# Designing a minibinder against a Roadblock/LAMTOR2 domain

The target is a Roadblock/LAMTOR2 domain-containing protein from Oceanospirillaceae.

Target sequence: MNKRWTQVLNQSRGNQSMQYANSRYANAEMIAATLKRMVKSANGTIMSAAAMTTDGFIIGSALRDETNQDTFAAMNASLLVLAQRTSEEVAIGELKQVMVQGSEGVMHLTHIGSDAVLAVATDPSANMGRILLETRSISVRIQEYLNAGQNDPKTEEVSPNNSGPAASGQN

Starting binder: SEKERGDIAAALLEYIQEEYGGDMDDSDKQFYRVMKNVFRVFKKEYKKGEDPELPETLLDILFVLIKVFLASHQ

The predicted pose of the binder on its target:
Amino acid sequence: MNKRWTQVLNQSRGNQSMQYANSRYANAEMIAATLKRMVKSANGTIMSAAAMTTDGFIIGSALRDETNQDTFAAMNASLLVLAQRTSEEVAIGELKQVMVQGSEGVMHLTHIGSDAVLAVATDPSANMGRILLETRSISVRIQEYLNAGQNDPKTEEVSPNNSGPAASGQN
Amino acid sequence: SEKERGDIAAALLEYIQEEYGGDMDDSDKQFYRVMKNVFRVFKKEYKKGEDPELPETLLDILFVLIKVFLASHQ
Repeated sequence: MNKRWTQVLNQSRGNQSMQYANSRYANAEMIAATLKRMVKSANGTIMSAAAMTTDGFIIGSALRDETNQDTFAAMNASLLVLAQRTSEEVAIGELKQVMVQGSEGVMHLTHIGSDAVLAVATDPSANMGRILLETRSISVRIQEYLNAGQNDPKTEEVSPNNSGPAASGQN
Repeated sequence: SEKERGDIAAALLEYIQEEYGGDMDDSDKQFYRVMKNVFRVFKKEYKKGEDPELPETLLDILFVLIKVFLASHQ
């Protein structure tokens, strides 16, 4: 028998390597703002949304105040890894998405690149074509924010020199 | 009890790391990290004590994940 189980429990807290990855989410506020804008502009069709790591950590969210974000992310990451294993076992290839259809709505889990997952909950009457377009557009923007944040925790995007330090307001 | 089940889950996660940690591919590593995160959230919710059903649900999820992981490595 390997080790006594209870003795190992006291050492499990030393494995906090994900704590050093917090800098990867320097653009989390921009991601959350993007998601909040999508939910607001959908006028009730999209009820909530969140971007999370494939490990189940929230990156940015537009969830209801009642939602326990850590639990939500952990549960969806669990669902994702189980779905990936199921796809392998039945030989249907790489997982593309997970759809959870309930009586009061539909939640979609889709990848944002290789590192993140987008969860979107919609009204059951939502126009699927419009939701697909919104989701793809948002995923592209979120991926751009994620890529920009992975170079250096303090990575400032160096503005093109066109505007000059005189604050030309070229926007 | 939830505490006893939590202690068992922690021990199983340490066993998995010890027995398979050197042999995990990227998919196995992601799966293991998800299991660790579910356990982290369980501990947080257990300590808070605000929702009596939530820690039990998180443990149920965690034991399913552990079972699936171990079955894949038999």

All structures and outcomes here come from computation, and none was measured in an experiment.

## 1. Asp7 and Leu65

What happens to the starting binder with glutamate in place of Asp7 and alanine in place of Leu65?

Prediction: The mutant scores far below the start, which remains the current lead. Leu65, on helix 3, rests against target Ser78 and Leu82, whereas alanine only grazes Leu82, and the binder shifts. Position 7 makes no lasting contact either way, so lost hydrophobic packing is the likelier cause.

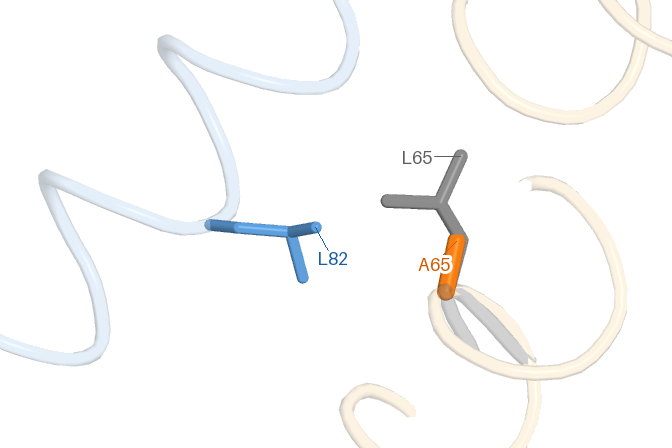
Alanine (orange) in place of Leu65 (gray) near target Leu82 (blue), with the old binder overlaid on the new pose. Each close-up shows one of several predicted models, with close polar atoms joined by dashes; a bond that most other predictions lack is treated as absent in the text.

## 2. Glu14 and Arg33

How does the binder fare with glutamine in place of both Glu14 and Arg33?

Prediction: The pair is expected to hurt. On helix 2, Gln33 still lies against target Asp55 but, being neutral, cannot keep arginine's salt bridge. That probably matters more than losing the faint touch between binder Glu14 and target Ser12.

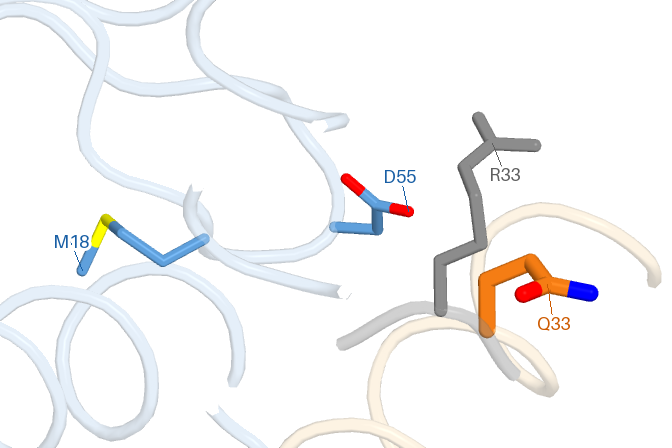
Glutamine in place of Arg33, with target Met18 and Asp55.

## 3. Ala11 and Arg40

What about glutamate in place of Ala11 and methionine in place of Arg40?

Prediction: This scores below the current lead. Glu11 gains a salt bridge to target Arg4 as the binder repositions. Met40 keeps target Phe57 and reaches target Arg13, but gives up the salt bridge to target Asp70. The new charge pair apparently does not make up for the old one.

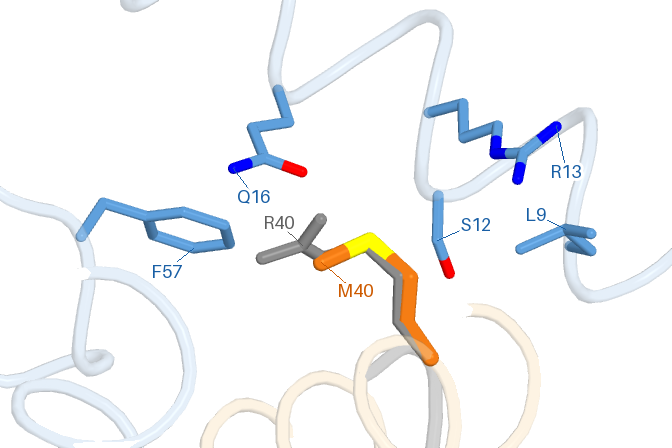
Methionine in place of Arg40 near target Arg13 and Phe57, with the old binder overlaid on the new pose.

## 4. Gln30 and Val34

What follows from glutamate in place of Gln30 and phenylalanine in place of Val34?

Prediction: The mutant scores far below the current lead and cannot be placed reliably on the target. In the lead, Gln30 meets target Thr54 and Val81, while Val34 sits among target Asp55, Ala77 and Val81. An aromatic ring may be too large for valine's space, though the added charge could share the blame.

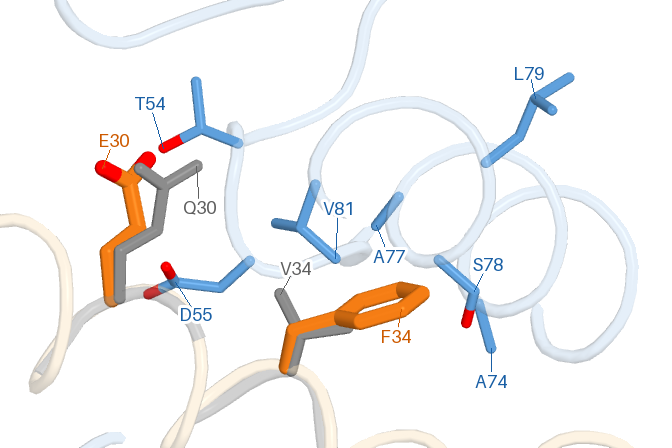
Phenylalanine in place of Val34 and glutamate in place of Gln30, overlaid on the earlier pose near target Thr54, Asp55, Ala77 and Val81.

## 5. Leu12 and Val34

Where does a mutant land with tryptophan in place of Leu12 and threonine in place of Val34?

Prediction: It lands far below the current lead. The binder moves, and Trp12 loses leucine's contact with target Trp5. Thr34 retains target Ala77 and Val81 but leaves Asp55. Threonine is about valine's size, so its hydroxyl may suit this nonpolar patch poorly, but either substitution could be responsible.

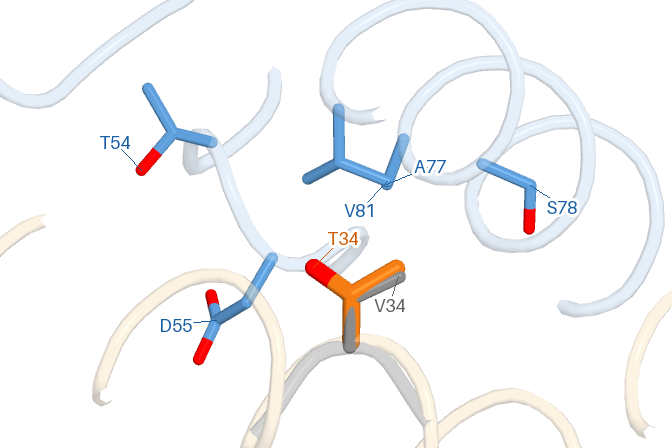
Threonine in place of Val34, with target Asp55, Ala77 and Val81.

## 6. Asn37 and Leu58

What is the effect of phenylalanine in place of Asn37 and asparagine in place of Leu58?

Prediction: They are expected to hurt badly, and no trustworthy arrangement of the complex emerges. In the lead, Asn37 hydrogen-bonds to the backbone of target Asp55 and Gly56, which a phenylalanine side chain cannot do. Leu58 only brushes target Thr71 and Met75, making position 37 the stronger suspect.

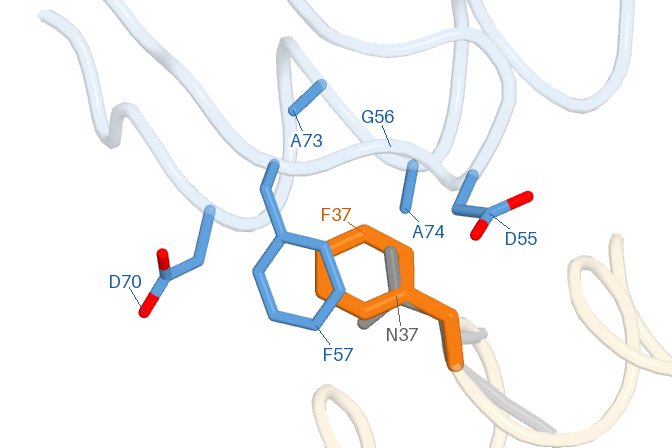
Phenylalanine in place of Asn37, with target Asp55, Gly56 and Phe57.

## 7. Glu18 and Glu45

What comes of aspartate in place of both Glu18 and Glu45?

Prediction: The mutant scores about level with the current lead and is not kept. Position 18 stays out of contact, while the shorter Asp45 moves its hydrogen bond from target Asn68 to Thr71. Helix 1 gains contacts as the binder resettles and its Leu54 loses one, so the changes may cancel.

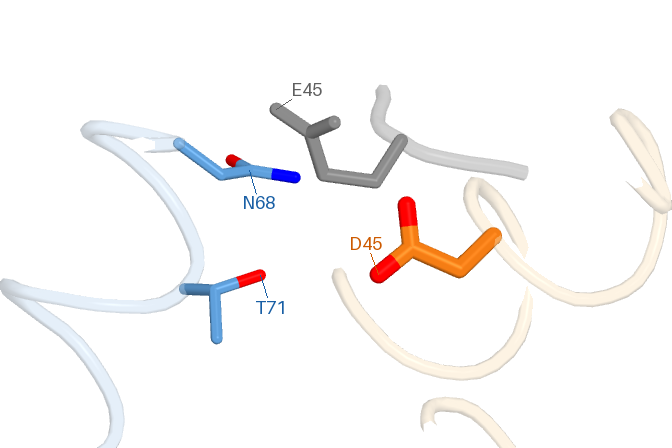
Aspartate in place of Glu45, with target Asn68 and Thr71.

## 8. Gln30 and Val38

Does glutamate in place of Gln30, with leucine in place of Val38, help or hurt?

Prediction: It is expected to hurt. In a shifted pose, Leu38 settles against target Ala74, and Glu30 hydrogen-bonds to target Thr54 but leaves Val81. One plausible cost is a negative charge near target Asp55, although the larger leucine may contribute.

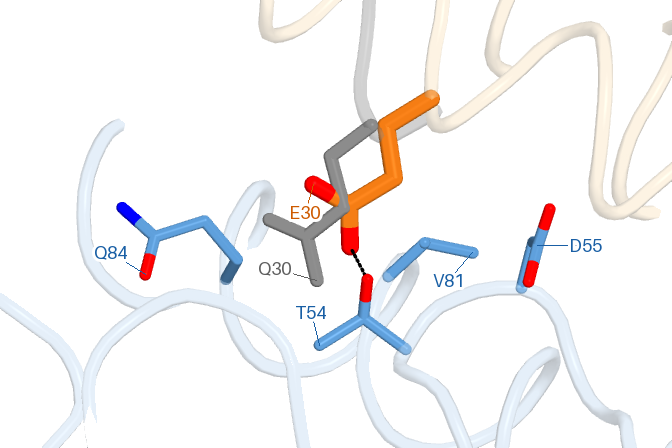
Glutamate in place of Gln30, with target Thr54, Asp55 and Val81.

## 9. Glu19 and Gln30

And glutamine in place of Glu19, with serine in place of Gln30?

Prediction: The result is essentially a tie, and the current lead stands. Position 19 has no steady partner. Ser30 lets go of target Thr54 and Val81 and just skims Asp55, while a shift brings helix 1 onto target Asn2, Arg4 and Trp5. Glutamine's contacts at position 30 thus seem modest in value, or are offset elsewhere.

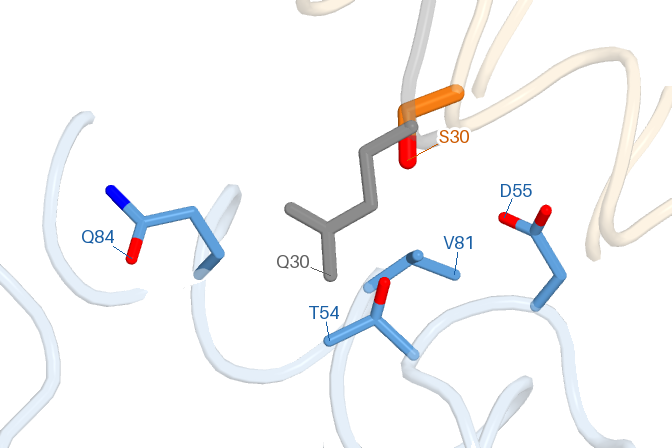
Serine in place of Gln30, with target Thr54, Asp55 and Val81.

## 10. Gln30 and Lys43

How do leucine in place of Gln30 and valine in place of Lys43 compare?

Prediction: This mutant scores above the current lead and replaces it. Leu30 covers target Thr54, Asp55 and Val81, and Val43 meets target Trp5 and Leu9, where lysine had no stable contact. The binder also shifts, gaining hydrogen bonds from its Gly6 backbone and Asp7 to target Trp5, and from its Tyr32 to target Gln11. Both new side chains plausibly bury nonpolar surface, so neither earns sole credit.

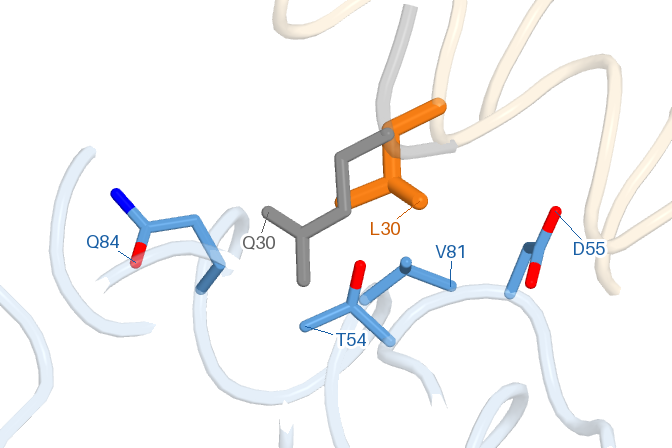
Leucine in place of Gln30, with target Thr54, Asp55 and Val81.

## 11. Lys36 and Asn37

With Leu30 and Val43 carried forward, what do serine in place of Lys36 and phenylalanine in place of Asn37 do?

Prediction: The mutant falls far below the current lead, with no dependable binding geometry. In the lead, Lys36 leans on target Gln11, a contact serine may be too short to keep. Both mutants containing Phe37 fare alike, which suggests that asparagine's bonds to the target backbone matter.

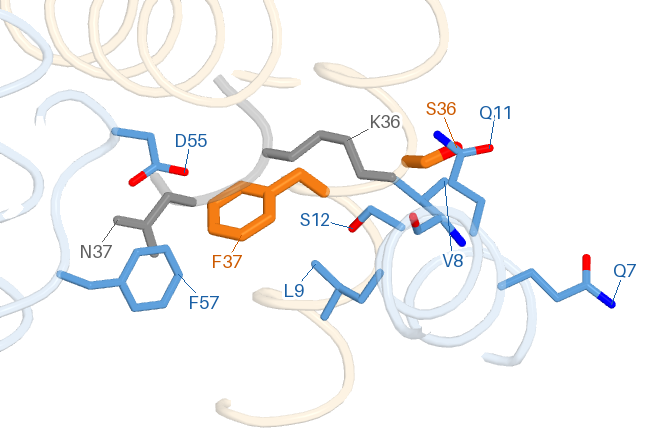
Phenylalanine in place of Asn37 and serine in place of Lys36, overlaid on the earlier pose near target Gln11, Asp55 and Phe57.

## 12. Arg40 and Ser72

What should we expect from histidine in place of Arg40 and leucine in place of Ser72?

Prediction: The pair is expected to hurt greatly. His40 keeps target Leu9 but loses Phe57 and the salt bridge to Asp70. On helix 3, Leu72 touches target Arg85 without serine's hydrogen bond. Two polar links vanish together, and either loss could drive the drop.

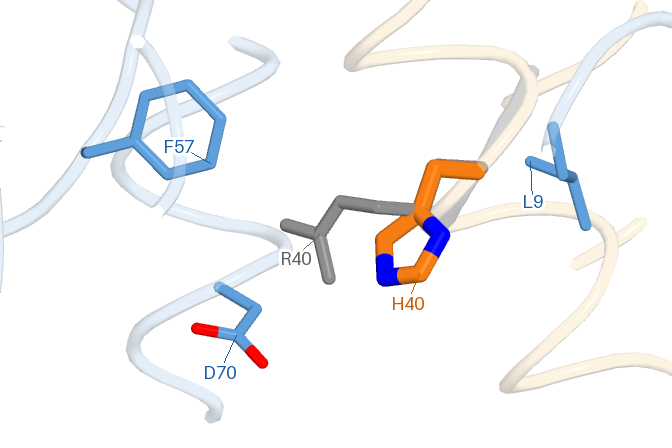
Histidine in place of Arg40, with target Leu9, Phe57 and Asp70.

## 13. Leu13 and Tyr46

How does the design respond to arginine in place of Leu13 and glutamine in place of Tyr46?

Prediction: It scores far below the current lead. Arg13 still reaches target Val8 but brings a charge to a nonpolar contact, and Gln46 loses tyrosine's packing against target Trp5. As the binder moves, its Gly6 and Asp7 also lose their hydrogen bonds to that tryptophan. This target helix appears to prefer hydrophobic partners here.

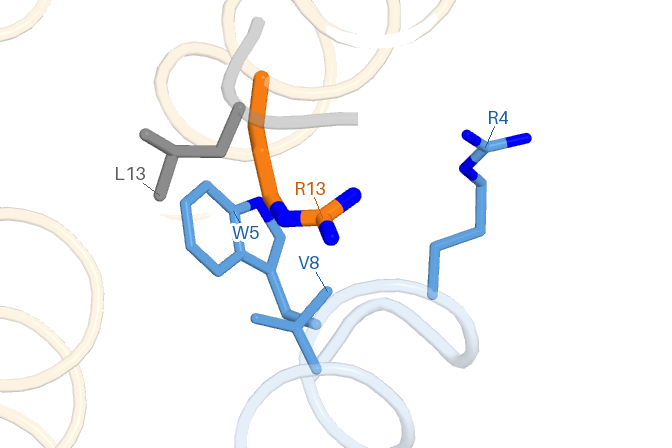
Arginine in place of Leu13, with target Arg4, Trp5 and Val8.

## 14. Lys36 and Arg40

What results from arginine in place of Lys36 and phenylalanine in place of Arg40?

Prediction: The combination scores below the current lead. Arg36 adds a hydrogen bond to target Gln11 and contact with target Arg13, but Phe40 holds only target Leu9. All three replacements for Arg40 lose the bridge to target Asp70 and score lower, pointing to a role for its charge, though none is tested alone.

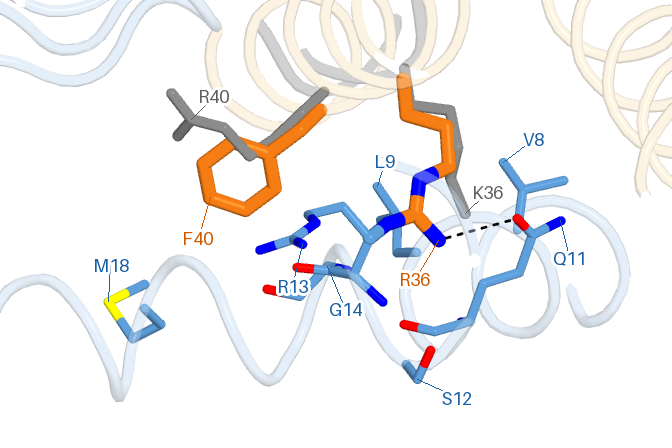
Arginine in place of Lys36 and phenylalanine in place of Arg40, with target Leu9, Gln11 and Arg13.

## 15. Glu14 and Lys36

Which way do leucine in place of Glu14 and glutamine in place of Lys36 move the design?

Prediction: They are expected to help, and both are kept. Glu14 touches only target Val8, whereas leucine spans target Arg4, Gln7 and Val8. Gln36 trades target Gln11 for contact with Ser12 and a hydrogen bond to Asn15. Broader coverage of this target helix may outweigh the lost bond between binder Tyr32 and target Gln11.

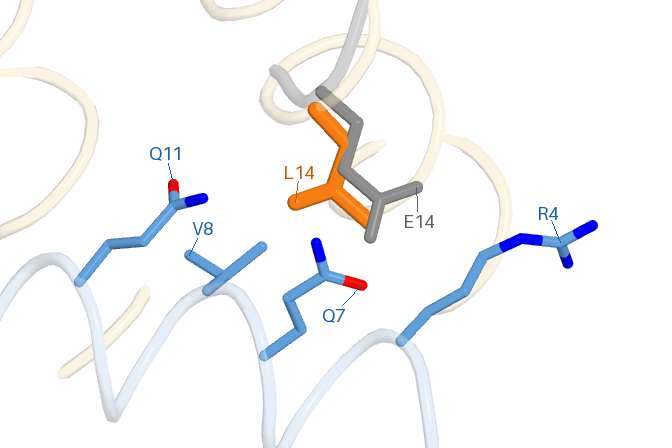
Leucine in place of Glu14, with target Arg4, Gln7 and Val8.

## 16. Lys47 and Lys67

What happens with glutamate in place of Lys47 and aspartate in place of Lys67?

Prediction: The mutant scores above the current lead and takes over. Neither lysine has a steady target partner, nor does Asp67, and Glu47 scarcely reaches target Met1. The binder becomes more negative overall, but the contacts do not explain the gain.

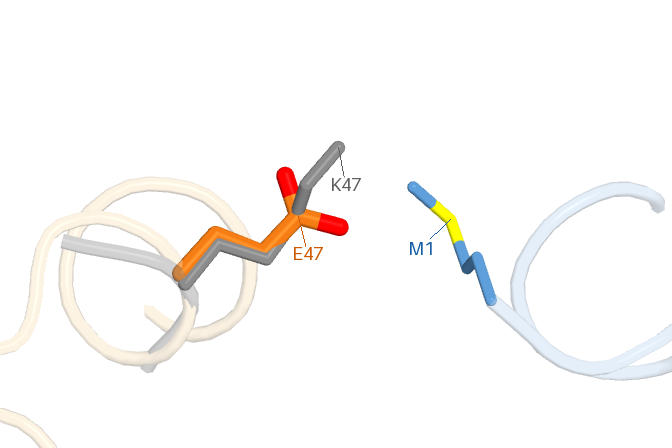
Glutamate in place of Lys47, with target Met1.

## What the predictions favor

The best design is mutant 16, which scores far above the start and carries Leu14, Leu30, Gln36, Val43, Glu47 and Asp67.

Final binder: SEKERGDIAAALLLYIQEEYGGDMDDSDKLFYRVMQNVFRVFVKEYEKGEDPELPETLLDILFVLIDVFLASHQ

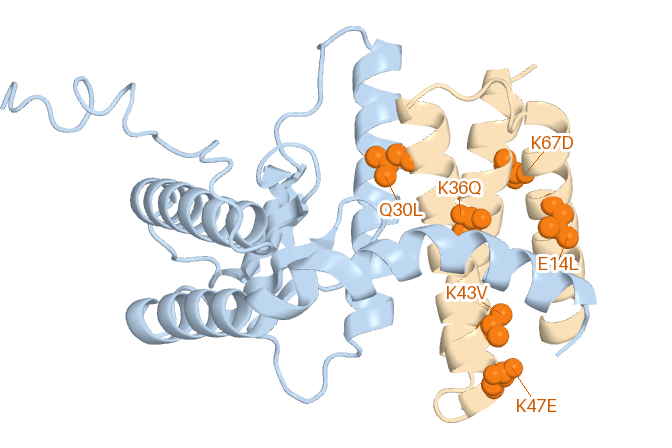
The final complex, with the target pale blue, the binder pale orange and side chains that differ from the start as orange spheres.

Helix 2 carries most of the modelled interface. The predictions favor leucine at 30 and a compact valine at 34 against target Val81, asparagine at 37 for the backbone of target Asp55 and Gly56, and arginine at 33 for target Asp55. Arginine is also preferred at 40, beside target Leu9 and Phe57, although in the final model binder Lys44 supplies the salt bridge to target Asp70.

On either side, the predictions favor hydrophobic cover: binder Leu13, Leu14, Val43 and Tyr46 over target Trp5 and Val8, and binder Leu65 against target Ser78 and Leu82. They disfavor phenylalanine at 34 or 37, a charge at 13 or 30, a small side chain at 65, and the loss of either arginine. Because every substitution is tested with a partner, each of these preferences remains an inference.